Mutating a minibinder against a BadM/Rrf2 family regulator

The target is a BadM/Rrf2 family transcriptional regulator from Proteinivoraceae, or possibly one domain of it. The binder has 66 residues. All structures and outcomes here are computed, with no measured affinities behind them.

Target sequence: MRLTTKGEYGVRALAALAHHYKQGPLTLKEIAQREHLPELYLEQIFRELKKAGIIESIRGPKGGYILAKDPKELTVGDAIRVLEGPIGPVECVIENSSVEGCCTKEDNCITKFVWAKLRDSMTKVLDEIKFEDIVKDIK

Starting design: SMTKEEIMDMFENMDEDDFDIFDEIFDGVEGAKGILKNMRKEFKKNKKPTKKMKKLFEDLVEKYES

Backbone model:
């Protein structure tokens, strides 16, 4: 996994939806304005989040987007996996991988243990943070 | 305005519908319309961006910033 502006902006946009949870939908323009994010980039990001079932679109003149999952249940890890792929510091130790390392040595990649431990810590942190926790911390 | 990093991140994770967004970003960049049209045709064949497309796209981003 490589954390890019896509993951950062996606988490910030979802936090805005979580803050507005049960207060009606927000449009892309409203979210972009609140978070100072590029609206055109949010179009790409929200298409992926919608495809994954994290958000829903509401049609009509008072429409926009809402969270499809309760912010008490939706984790930062859930968002990152959709936007950035499986969690891991390097490709050979991504989540749920029992695959051999991408190390070029014929014997064991001795650093794979280090990266696997980092992956587990990253996963634990990201899956422990709910979007409701982010909303409460903003206060 | 979007940064080079933002535009390149969009490209790395694009699908075919994102060409409509790129047309909007590069509106007013000389030659971009034709380049993007040809990239869209190649993307339809390959279903993913190629190294050649990436190089051409980087050139567009450089013109966008100037």
């Amino acid at each position: 996994m490589r954390l890019t502006t896509k993951g950062e902006y996606g988490v910030r946009a979802l936090a805005a939806l979580a803050h507005h949870y049960k207060q009606g939908p927000l449009t892309l323009k409203e979210i972009a304005q609140r978070e100072h994010l590029p609206e055109l980039y949010l179009e790409q990001i929200f298409r992926e989040l919608k495809k994954a079932g994290i958000i829903e679109s509401i049609r009509g003149p008072k429409g926009g987007y809402i969270l499809a999952k309760d912010p008490k249940e939706l984790t930062v890890g859930d968002a990152i996996r959709v936007l950035e792929g499986p969690i891991g510091p390097v490709e050979c130790v991504i989540e749920n991988s029992s695959v051999e390392g991408c190390c070029t040595k014929e014997d064991n990649c001795i650093t794979k243990f280090v990266w696997a431990k980092l992956r587990d810590s990253m996963t634990k942190v990201l899956d422990e943070i709910k979007f409701e926790d982010i909303v409460k911390d903003i206060k | 305005s979007m940064t080079k990093e933002e535009i390149m991140d969009m490209f790395e994770n694009m699908d075919e519908d994102d060409f409509d967004i790129f047309d909007e970003i590069f509106d007013g960049v000389e030659g971009a319309k034709g380049i993007l049209k040809n990239m869209r045709k190649e993307f339809k064949k390959n279903k993913k961006p190629t190294k050649k497309m990436k190089k051409l796209f980087e050139d567009l981003v450089e013109k966008y910033e100037s």

The binder sits on a mostly helical patch of the target. Near its N terminus and along helix 1, M2, E5, E6, D9 and M10 cover target T4, T5, Y9, P38, Y41 and Q44. Loop residue D15 and helix 2 residue D18 form salt bridges with target R47. Further along helix 2, I21 and E24 rest on target L40. Each mutant is made from the working design, the best so far, and compared with it.

The first mutant has M to W at position 10 and N to Y at position 13. The predicted outcome is a large loss, with no reliable placement on the target. Binder M10 lies against target Y41 and Q44, while loop residue N13 only grazes the surface. Bulky rings may crowd this region, though their effects cannot be separated.

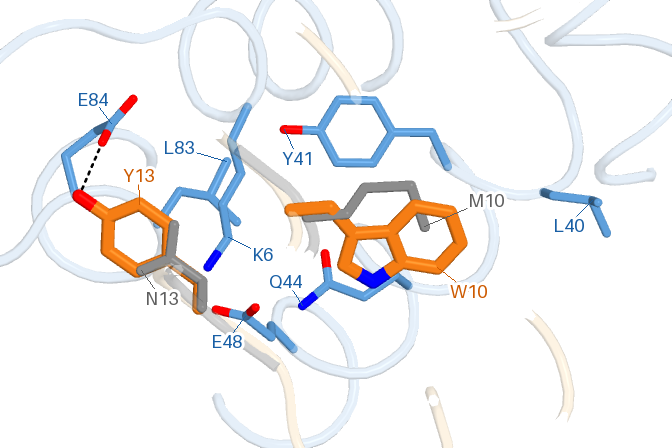
M to W at position 10 and N to Y at position 13 near target K6, Y41, Q44 and E48, with old side chains gray, new ones orange and target residues blue. The close-ups each come from a single predicted structure, whose polar contacts are dashed; some don't hold up in repeat predictions, and the text doesn't count them.

With D to P at position 15, the working design is expected to remain much the better binder. The mutant has no dependable pose. Proline cannot keep the salt bridge to target R47, and it also restricts the backbone, which may distort the loop.

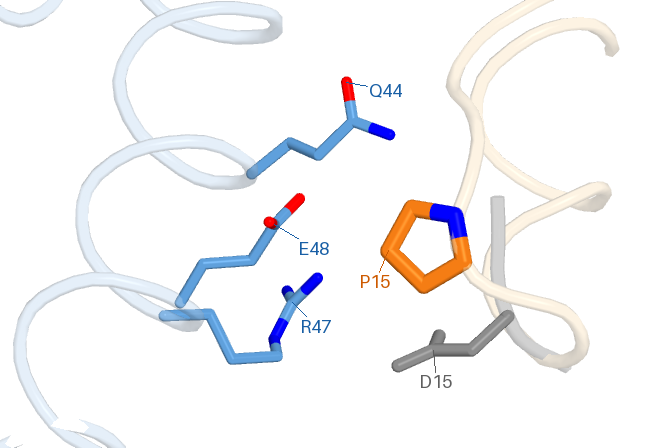
D to P at position 15, with target Q44, R47 and E48.

Next is E to D at both positions 5 and 6. The predicted verdict is strongly destabilizing for binding, and the pose becomes uncertain. Both glutamates touch target T5, and binder E6 also reaches target Y9 and Y41. Shortening them together may leave helix 1 with too little reach.

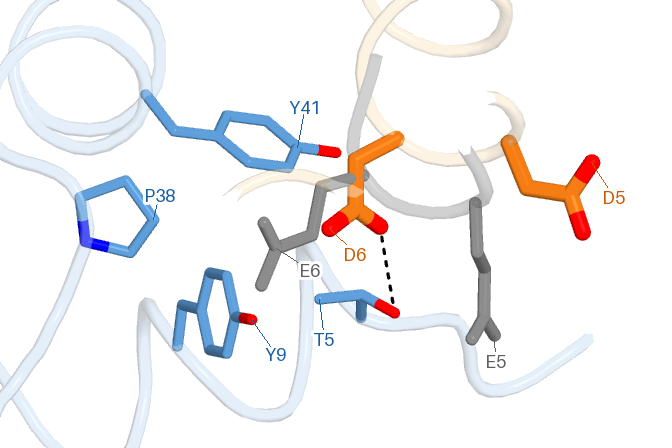
E to D at positions 5 and 6, with target T5, Y9, P38 and Y41.

For D to E at position 15 with E to Y at position 24, the computed outcome is a large loss. The original residues meet target R47 and L40, respectively. The mutant keeps the loop's charge and adds a ring to helix 2, but without a trustworthy pose the cause stays open.

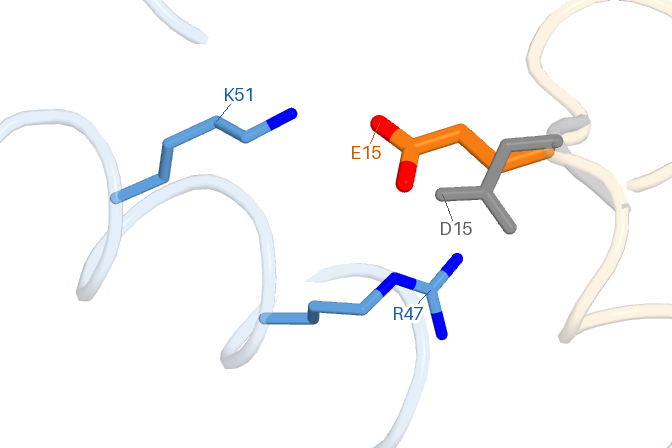
D to E at position 15 near target R47 and K51, with the mutant laid onto the earlier design's pose.

Given D to T at position 18 and I to D at position 21, the working design is predicted to bind far better than the mutant, which finds no convincing pose. Binder D18 engages target Q44 and R47, and I21 lies across target L40, E43 and Q44. The pair removes a salt bridge partner and puts an acid near target E43, and either could be costly.

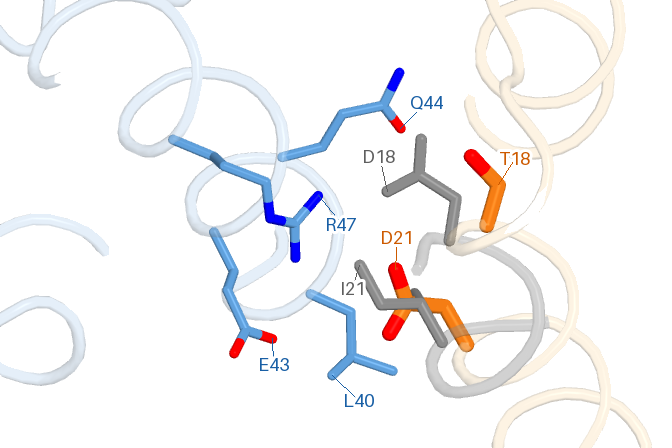
D to T at position 18 and I to D at position 21, with target L40, E43, Q44 and R47.

The next mutation is N to E at position 13, and the modelled verdict is destabilizing for binding. Where asparagine makes little contact, glutamate forms a salt bridge with target K6 but also approaches target E48. Repulsion may outweigh the new attraction.

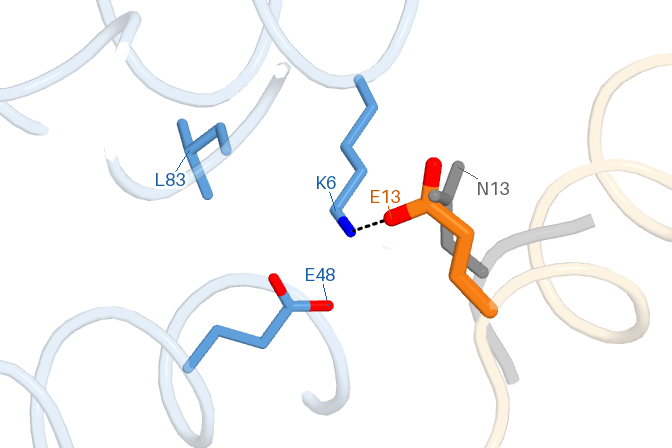
N to E at position 13, with target K6, E48 and L83.

For F to M at position 57 with E to D at position 58, the predicted outcome is a gain. Neither helix 4 position has a lasting target contact before or after, so the contacts do not explain it. Both mutations enter the working design.

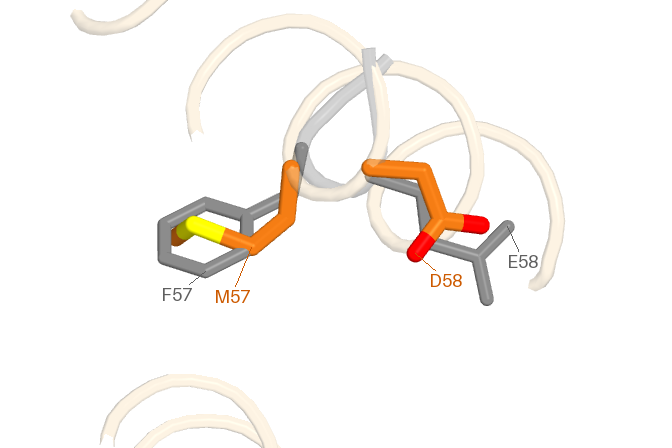
F to M at position 57 and E to D at position 58, with no target residue near enough to draw.

With D to Y at position 15 and E to R at position 24, the working design is expected to be outperformed. Binder Y15 gives up the salt bridge to target R47 and lies against target E48. Binder R24 keeps the contact with target L40 and turns a like-charge approach to target E43 into a salt bridge, although it sits near the positive R47. Binder D17 now engages target R47 and K51, while helix 1 loses some contact with target T4 and T5. The charge reversal is a plausible benefit, but it is not tested alone. Both mutations carry forward.

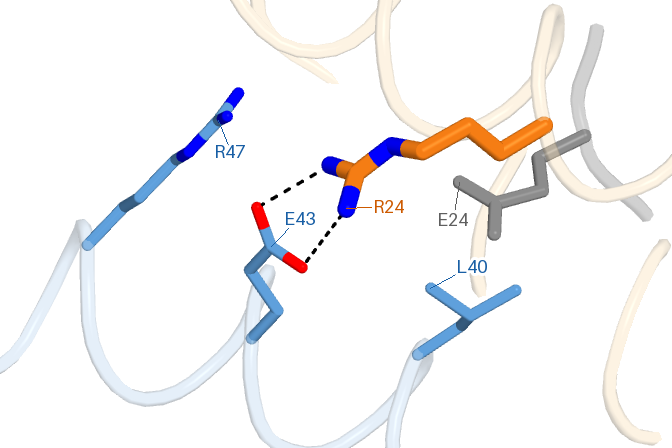
E to R at position 24, with target L40, E43 and R47.

Next is F to H at position 22, in helix 2. The predicted verdict is destabilizing for binding. Either ring only brushes target Q44, but binder D18 loses its hydrogen bond to that residue, even as helix 1 regains contact with target T4 and T5. Phenylalanine may help hold helix 2 in position.

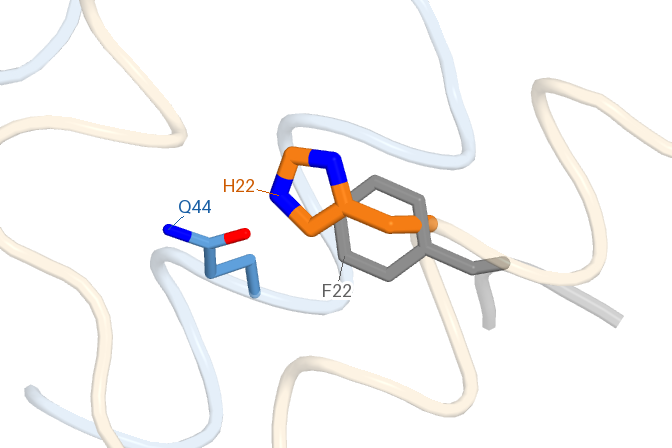
F to H at position 22, with target Q44.

For D to E at position 18, the computed outcome is a large loss. Glutamate still hydrogen bonds to target Q44, but loses the salt bridge to R47 and lies near the acidic E48. Neighbouring binder D17 also lets go of target R47 and K51. The extra methylene seems to misplace the charge.

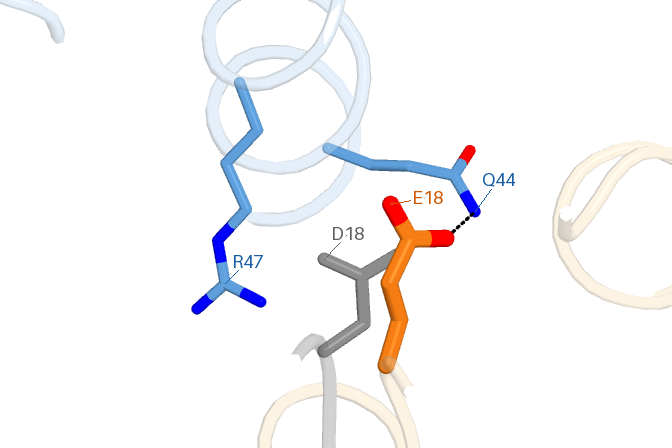
D to E at position 18, with target Q44 and R47.

Given E to L at position 6 and D to Q at position 17, the working design is expected to stay the better binder. Leucine touches target P38 and Y41 but cannot hydrogen bond to Y9. Glutamine keeps the backbone hydrogen bond to target R47 and loses the salt bridge to K51. Either lost acid could matter.

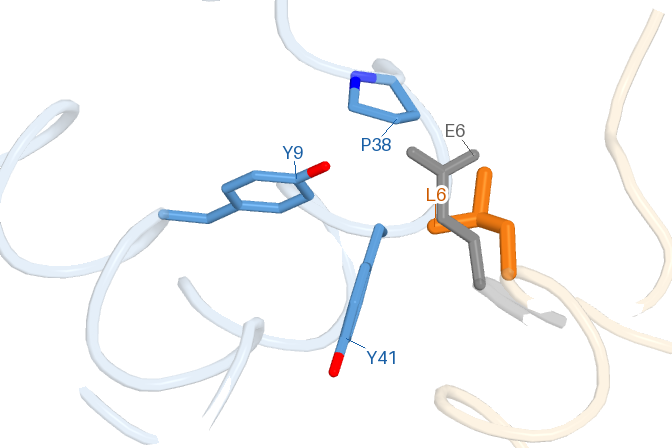
E to L at position 6, with target Y9, P38 and Y41.

The next mutant has only E to M at position 6, and the modelled verdict is destabilizing for binding. Methionine lies against target Y9, P38 and Y41, without glutamate's hydrogen bond to Y9. Nonpolar contact appears to be a poor substitute for an acid here.

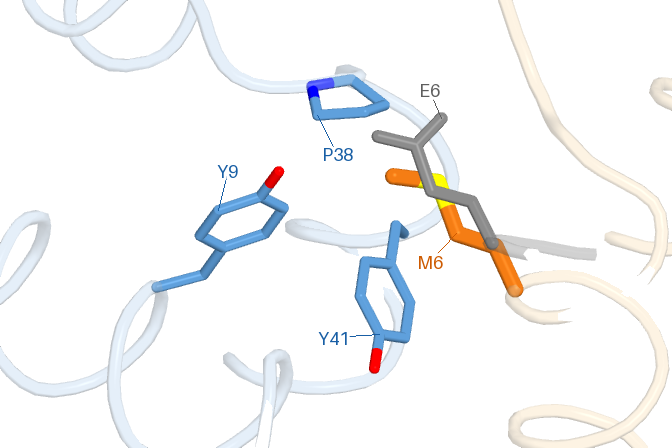
E to M at position 6, with target Y9, P38 and Y41.

For Y to R at position 15 with I to R at position 21, the predicted outcome is a large loss, with no reliable pose. Binder Y15 rests on target E48, and I21 nestles among target L40, E43, Q44 and R47. Arginine may be too long and too charged for the isoleucine's place, though the loop mutation could also contribute.

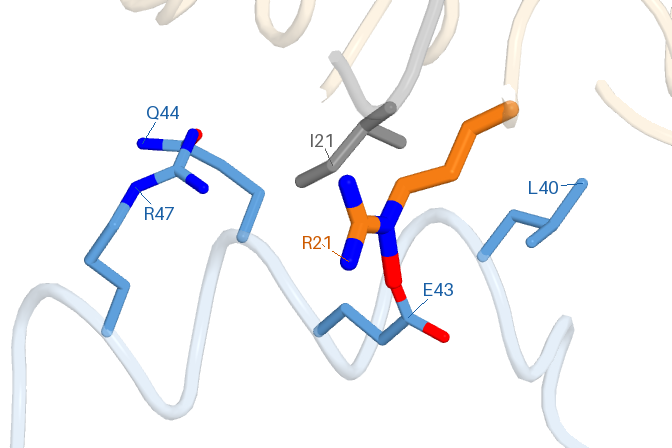
I to R at position 21, with target L40, E43, Q44 and R47.

With D to A at position 9 and M to E at position 10, the working design is expected to remain far ahead. The mutant cannot be placed with confidence. Both original residues touch target Y41, so the pair trims one contacting side chain and puts a charge on the other, probably weakening the packing of helix 1.

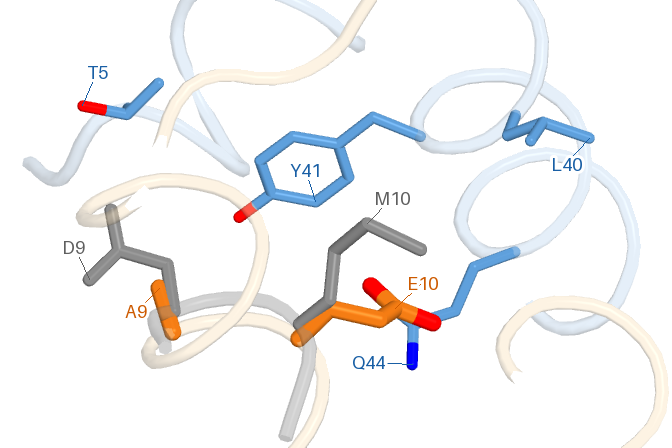
D to A at position 9 and M to E at position 10 near target T5, L40, Y41 and Q44, with the mutant laid onto the earlier design's pose.

Next come E to Q at position 6 and D to N at position 18. The predicted verdict is strongly destabilizing for binding. Binder Q6 leaves target Y9 and Y41 for P38. Binder N18 loses target Q44 and holds R47 by a hydrogen bond instead of a salt bridge. Amides resemble these acids in shape, which suggests that charge matters at one or both sites.

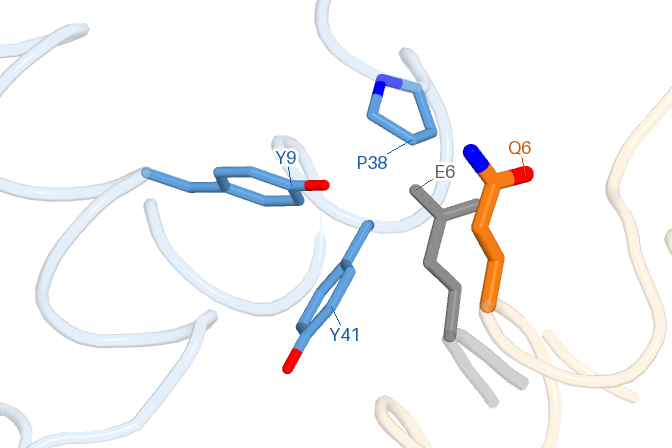
E to Q at position 6, with target Y9, P38 and Y41.

For E to D at position 6 with Y to R at position 64, the computed outcome is a wash, and the working design stays. Binder D6 keeps target Y41 but loses the hydrogen bond to Y9, while position 64 in helix 4 has no steady target contact either way. Unless the arginine compensates, that bond is dispensable when the acid remains. The earlier loss with aspartates at 5 and 6 may therefore depend on position 5 or on the combination.

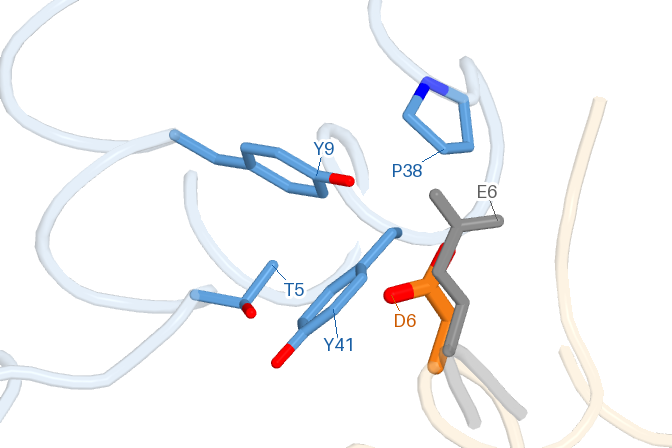
E to D at position 6, with target T5, Y9, P38 and Y41.

With E to K at position 5, the working design is predicted to be outperformed. The glutamate no longer has a steady contact, whereas lysine lies against target T5. Binder D9 also shifts from target Y41 back to T4 and hydrogen bonds to the side chain and backbone of T5. Lysine may settle this acid-rich helix against the target's N terminus. The mutation is kept.

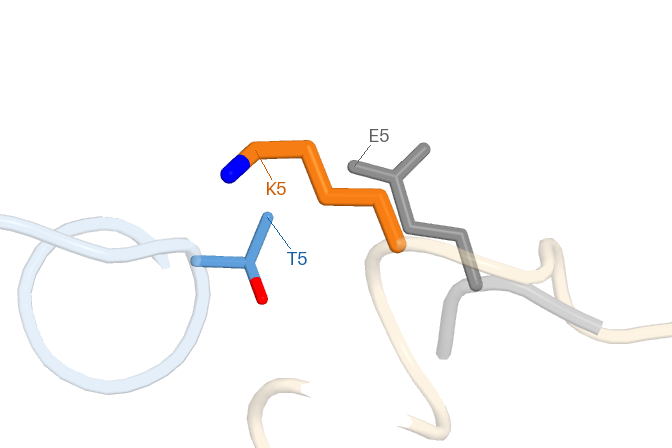
E to K at position 5, with target T5.

This mutant is the best design overall, with a confidently modelled interface and far better predicted binding than the start. It carries E to K at position 5, D to Y at 15, E to R at 24, F to M at 57 and E to D at 58.

Final design: SMTKKEIMDMFENMYEDDFDIFDRIFDGVEGAKGILKNMRKEFKKNKKPTKKMKKLMDDLVEKYES

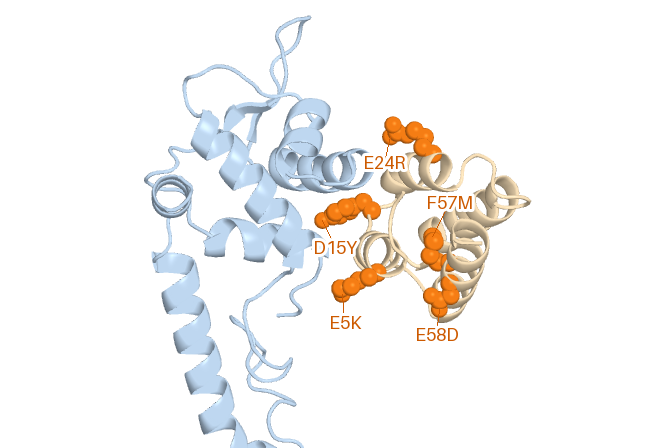
The final complex, with the target pale blue, the binder pale orange and side chains that differ from the start as orange spheres.

The predictions favor a binder that covers target L40, Y41 and Q44 with moderately sized nonpolar side chains, M10 and I21, and matches the surrounding charges. At binder position 18 they favor aspartate, which links target Q44 and R47. Position 6 does best with an acid beside target Y9 and Y41, and K5 with D9 suits target T4 and T5. Binder Y15 against target E48 and R24 against target E43 are favored as a pair.

The predictions argue against proline at binder position 15, histidine at 22, a longer acid at 18, a nonpolar residue at 6, and glutamate at 13 near target E48. Charge at 10 or 21 and extra bulk at 10 also look risky, although that evidence comes only from double mutants.